A Minibinder for Alcohol Dehydrogenase

A surface that mixes positive charges, oily side chains and exposed backbone poses a problem in recognition: a partner must cover the nonpolar parts without leaving the polar groups buried and unpaired. Such a site, on a sequence from alcohol dehydrogenase, was the target of a 77-residue minibinder. All structures and binding effects described here were inferred by computation, and none was observed experimentally.

Target sequence: MRDRLCSKVGCAREAMSTLTYDYGDQMAALGPLGRVDDPHAHDLCAIHADRLSVPRGWVVVRHETLRA

Starting binder: SDYEITIKNGYKNPDNGDVAVEAIIRDKKDPSKEVPAIFWFDPDGGYLPMTDENGNPIPESVARAFAKIVVKKYYNQ

The binder laid three strands and adjoining loops across the site. Its first two strands met the target's R51 to W58 stretch, the third reached target Y21 and Y23, and the following loop ran beside target S7 to V9. Each design made several replacements in the current lead, initially this starting binder.

The first design combined F41→I, in the third strand, with P43→Y, just beyond it. The old residues only grazed target K8 and R51, respectively. The pair seemed to leave predicted affinity intact, and the lead stood. Both new side chains remained peripheral, which probably explains the tolerance, although binder D42 gained a hydrogen bond to target H48.

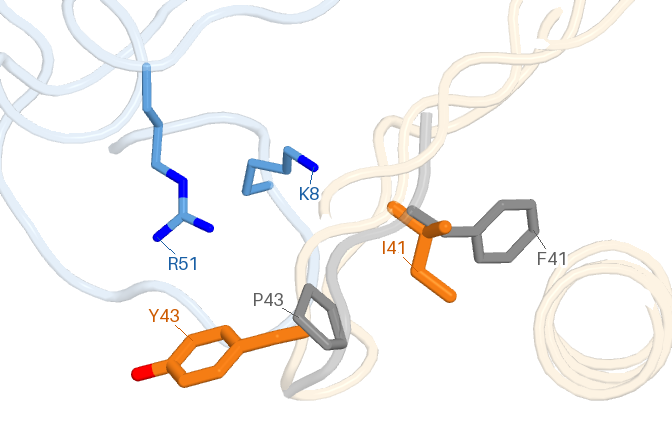
F41→I and P43→Y near target K8 and R51, with old side chains in gray, new ones in orange and target residues in blue. Throughout, dashed lines are the polar contacts of just the one model drawn; the text goes by what most predictions agree on, which may be fewer bonds.

Next came N9→K, A37→I, G46→H and Y47→F. Binder N9 had hydrogen-bonded to the backbone of target R56, A37 had brushed target Y23, and the loop residues G46 and Y47 had bonded through their backbones to target K8 and V9. The model suggested far lower affinity, and the set was dropped. No reliable bound arrangement emerged. Lysine may have been repelled by R56, or the loop may have needed glycine's flexibility.

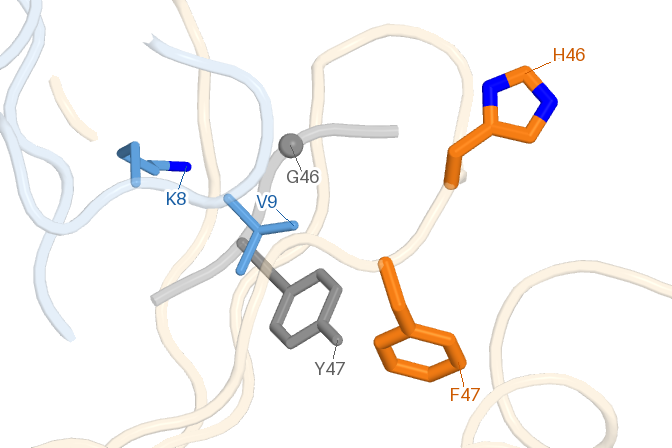
Y47→F and G46→H, superimposed on the lead's pose, beside target K8 and V9.

Another design carried N13→D, E22→K and A37→I. Binder N13 had hydrogen-bonded to target S53, while E22, in the second strand, lay against target P55 and hydrogen-bonded to W58. These replacements rendered the modelled binder much less sticky and were discarded. Its placement was uncertain, but lysine cannot accept a hydrogen bond from tryptophan as glutamate can, which may have contributed.

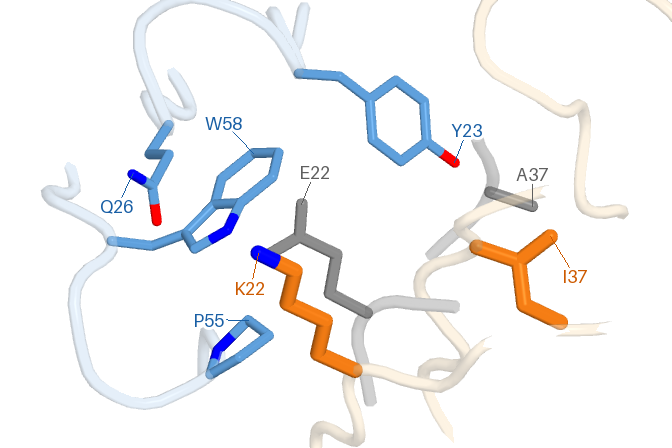
E22→K and A37→I with target Y23, Q26, P55 and W58.

V21→W, I38→R, G46→W and E53→T followed. Binder V21 and E53 made only glancing contacts and G46 bonded to target K8, whereas I38, in the third strand, nestled among target Y21, Y23, P55 and W58. Predicted affinity declined steeply from the current lead, which was retained. The model could not settle on a complex. A charge forced into that nonpolar cluster was a plausible cause, as was the bulk of the tryptophans.

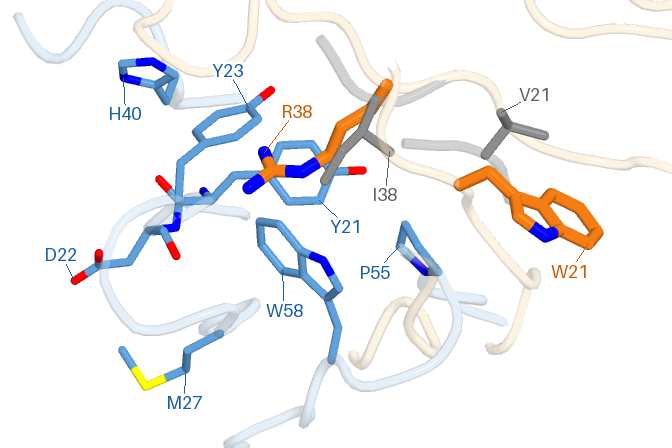
I38→R and V21→W, overlaid on the lead's pose, near target Y21, Y23, P55 and W58.

F41→Q was then paired with P49→R. Binder F41 hardly reached the target, but the loop residue P49 rested on target S7 and V9. The pair was classed as strongly affinity-reducing in the prediction and was set aside. Again no dependable pose was found. Since isoleucine had been tolerated at 41, that position may simply need to be nonpolar, or the loop may have missed proline's rigidity.

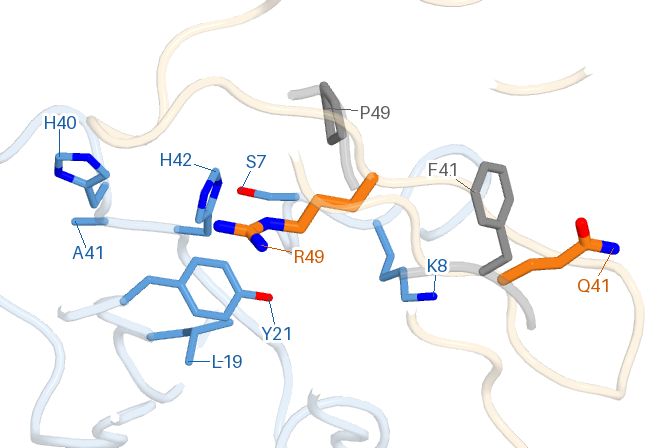
P49→R and F41→Q, placed on the lead's pose, near target S7, K8, Y21 and H42.

The next design introduced Y11→E, A37→F and L48→Q. Binder Y11, in the first strand, had covered target P55 and R56, A37 sat at the margin, and L48 lay against target S7, K8 and H42. The computed verdict was neutral, so the lead was unchanged. E11 kept only the R56 contact, F37 stayed marginal, and Q48 touched its neighbors lightly. Attraction between glutamate and arginine may have offset the lost packing.

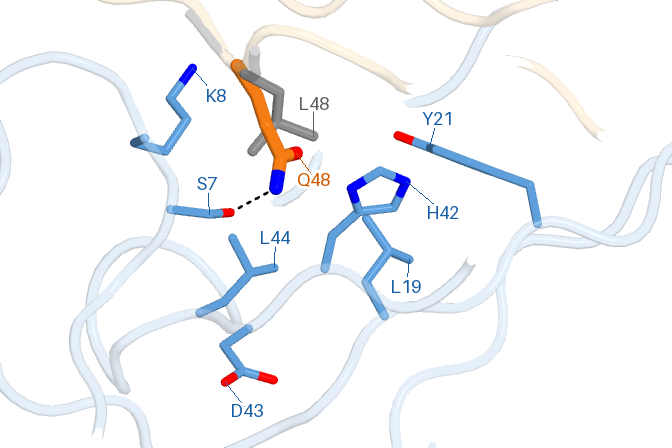
L48→Q among target S7, K8, L19, Y21 and H42.

Y11→H was tried with N16→S, exchanging the ring over target P55 and R56 and shortening a loop residue that had hydrogen-bonded to the backbone of target R51. The pair seemed to enhance predicted affinity and became the current lead. H11 kept both contacts and added a backbone hydrogen bond to target S53, while S16 leaned on R51. Binder N13 switched from S53 to the R51 backbone, D18 gained a salt bridge to target K8, and W40 drew away from target K8 and L44. The smaller side chains may together have let this edge seat more closely.

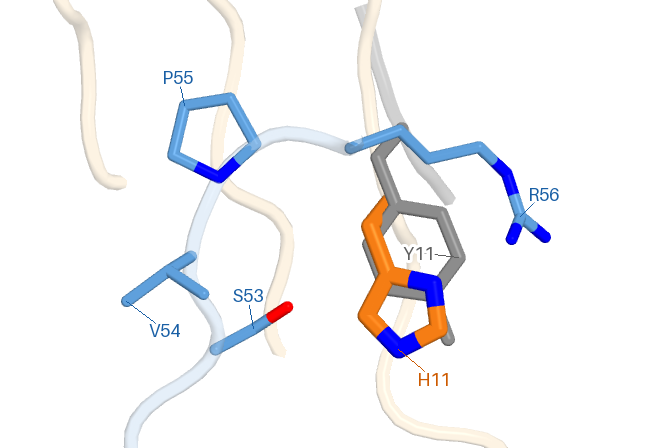
Y11→H beside target S53, V54, P55 and R56.

P43→A and D52→R altered two loop residues that only skimmed target R51 and H40, respectively. The model put affinity far lower than before, and neither was kept. The new residues made equally faint contacts, so the interface offered no explanation. An effect on loop shape or local charge was possible.

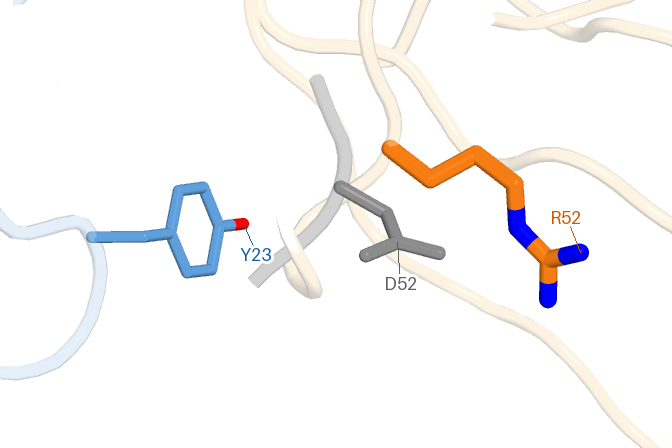
D52→R with target Y23.

N13→D returned alongside E22→L. Binder N13 now bonded to the backbone of target R51, and E22 still bonded to target W58. The modelled binder became less sticky, and the lead stayed. D13 lost its bond, as might be expected if it had been donating to a carbonyl, which aspartate cannot do. L22 touched target Y23 and P55 but gave up W58. Binder D18 also traded its salt bridge with R51 for hydrogen bonds to target S53.

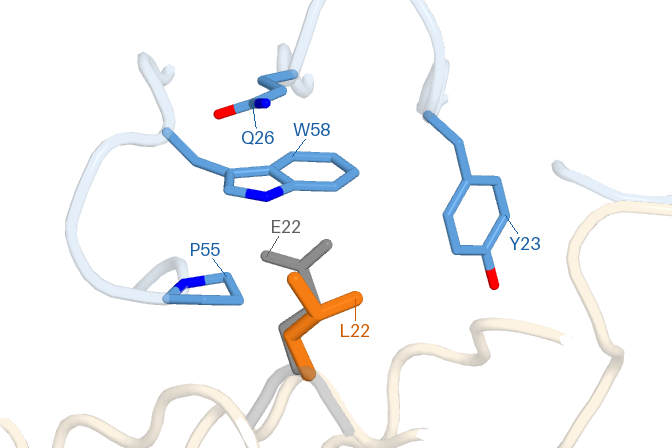
E22→L among target Y23, Q26, P55 and W58.

The following design held E4→D, N9→S, P36→R and I58→V. Binder E4 and I58 had no lasting target contact, N9 bonded to the backbone of target R56, and P36, in the third strand, just reached target Y23. Predicted affinity improved on the current lead, and all four were carried forward. S9 preserved the R56 bond, D4 and V58 remained clear of the target, and R36 lay against Y23 and hydrogen-bonded to its backbone. Arginine's reach offered a likely explanation, though it was not tested alone.

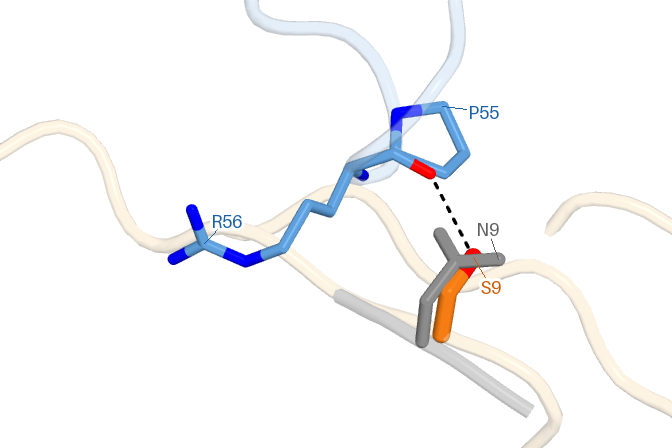
N9→S beside target P55 and R56.

L48→Y and T51→Y brought aromatic rings into the loop after the third strand. Binder L48 had contacted target S7, K8, H42 and L44, while T51 touched target P39 and H40 and bonded through its backbone to Y23. The prediction classed the pair as affinity-neutral, and it was not adopted. Y48 reproduced leucine's contacts, and Y51 kept all but H40. The added bulk apparently found nothing new to grip.

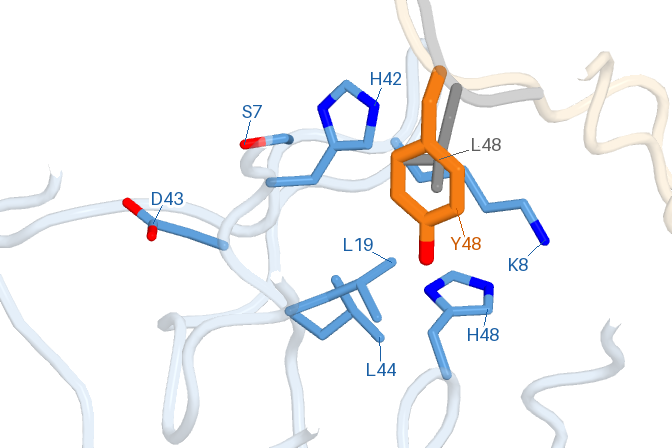
L48→Y with target S7, K8, H42 and L44.

A20→T, E22→L and T51→K came next. Binder A20, in the second strand, had fitted against target S53, V54 and P55, with E22 at target W58 and T51 at target P39 and H40. The computed verdict was strongly unfavorable, and the design was dropped. T20 made new hydrogen bonds to S53 and K51 to the backbone of target P39 and A41, but the W58 bond vanished, as did the bonds from binder S9 and N13 to target R56 and R51. A larger residue at 20 may have displaced that edge.

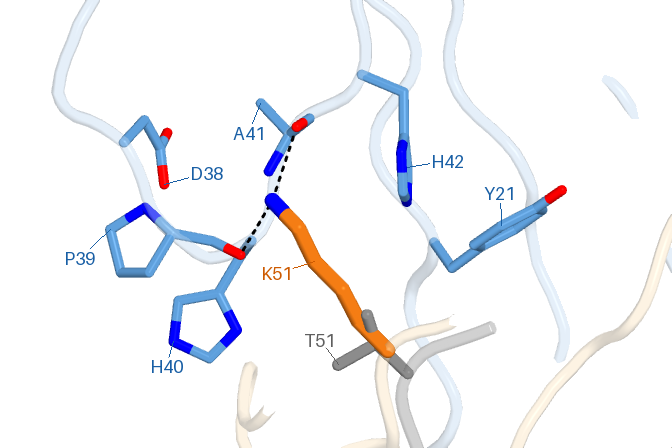
T51→K near target P39, H40, A41 and H42.

H11→Y, V21→I and R36→Q were then combined. Binder H11 had rested on target P55, V21 had scarcely met it, and R36 had bonded to the backbone of target Y23. The set seemed to diminish predicted affinity and was not retained. Y11 touched P55 and R56, I21 stayed peripheral, and Q36 touched Y23 without the bond. Binder N13, S16 and D18 lost contacts with target R51, suggesting that the earlier gains had been partly undone.

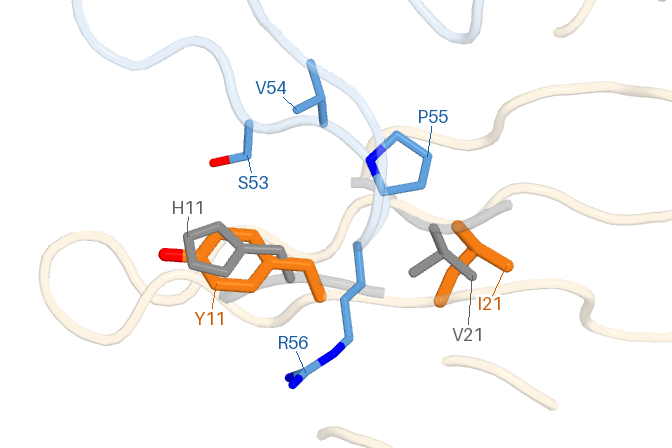
H11→Y and V21→I beside target S53, V54, P55 and R56.

H11→Q was paired with G55→I, replacing the ring on target P55 and a loop glycine at the fringe of target P39 and H40. The model suggested lower affinity, so the lead held. Q11 bonded to the backbone of target V54, and I55 made no persistent contact. The same R51 contacts disappeared while binder W40 gained others, hinting that the binder had shifted to a less favorable seat.

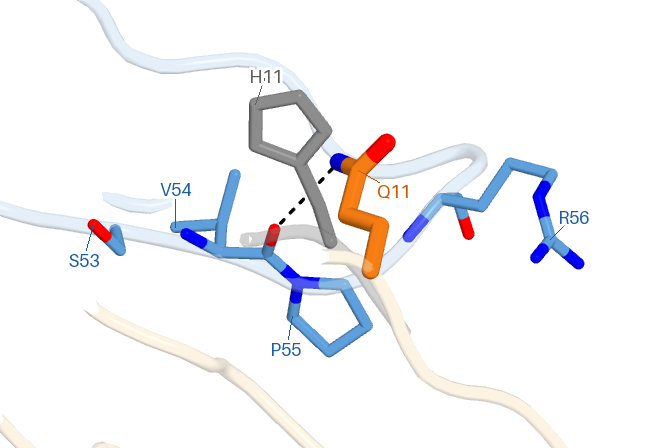
H11→Q beside target S53, V54, P55 and R56.

D15→K, E34→I and F66→L changed a loop, the third strand and the helix, at positions with no regular target contact. They rendered the modelled binder stickier and entered the lead. The new residues also stayed off the target, although binder H11 gained a hydrogen bond to target S53. Any benefit was presumably indirect, and the contacts did not reveal its source.

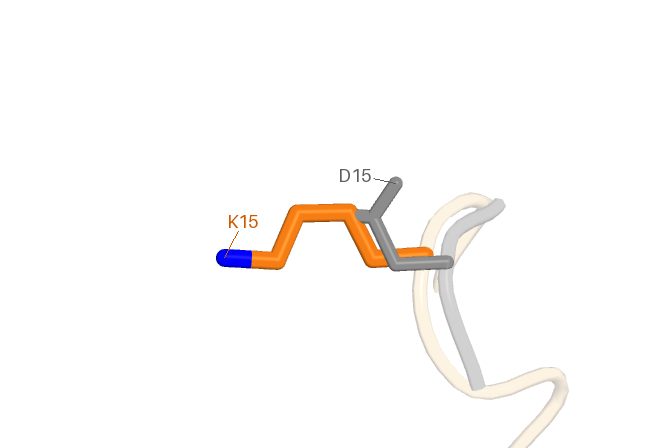
D15→K, with no target residue close enough to be drawn.

S16→Q and A20→L enlarged the residues lying against target R51 and against target S53 to P55, respectively. Predicted affinity fell far below the current lead, and both were rejected. The new side chains touched the same partners, but binder H11 lost its bonds to S53 and N13 its bond to R51. As with threonine at 20, extra volume may have pried the surfaces apart.

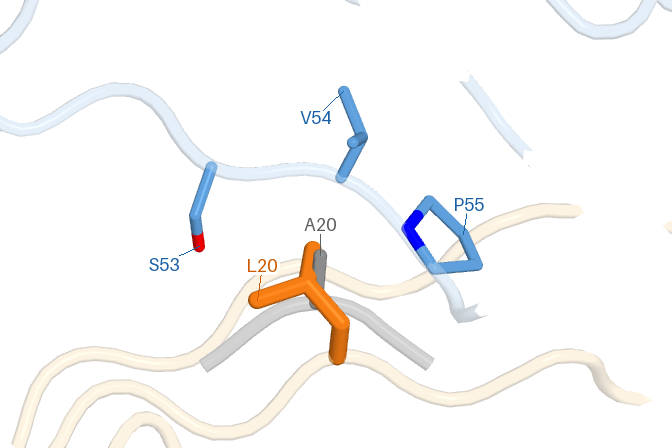
A20→L against target S53, V54 and P55.

The best design therefore carried E4→D, N9→S, Y11→H, D15→K, N16→S, E34→I, P36→R, I58→V and F66→L. It was predicted to bind far better than the starting binder, through a confidently modelled interface.

Final binder: SDYDITIKSGHKNPKSGDVAVEAIIRDKKDPSKIVRAIFWFDPDGGYLPMTDENGNPVPESVARALAKIVVKKYYNQ

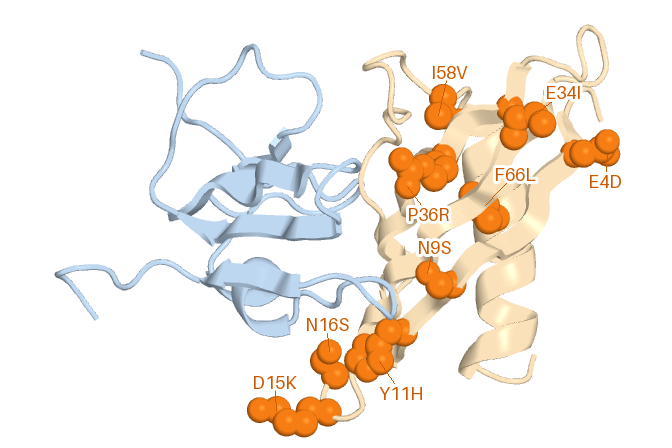
The final complex, with the target in pale blue, the binder in pale orange and side chains that differ from the start as orange spheres.

The predictions favored a nonpolar center with closely fitted polar edges, although no replacement was tested singly. At the center, binder I38 covered target Y23, P55 and W58, and W40 covered target L19, Y21 and L52. Along the target's R51 to W58 stretch, the preferred binder residues were serine at 9, histidine at 11, a hydrogen-bond donor at 13, small side chains at 16 and 20, and an acceptor for W58 at 22. Binder R36 lay on target Y23, D42 paired with target K8, and the loop from Y47 to D52 supplied backbone hydrogen bonds, with leucine or tyrosine serving at 48. The predictions argued against bulk at 20 and 46, positive charge at 22, 38, 49 and 52, and new contacts won at the expense of the bond from binder N13 to the backbone of target R51.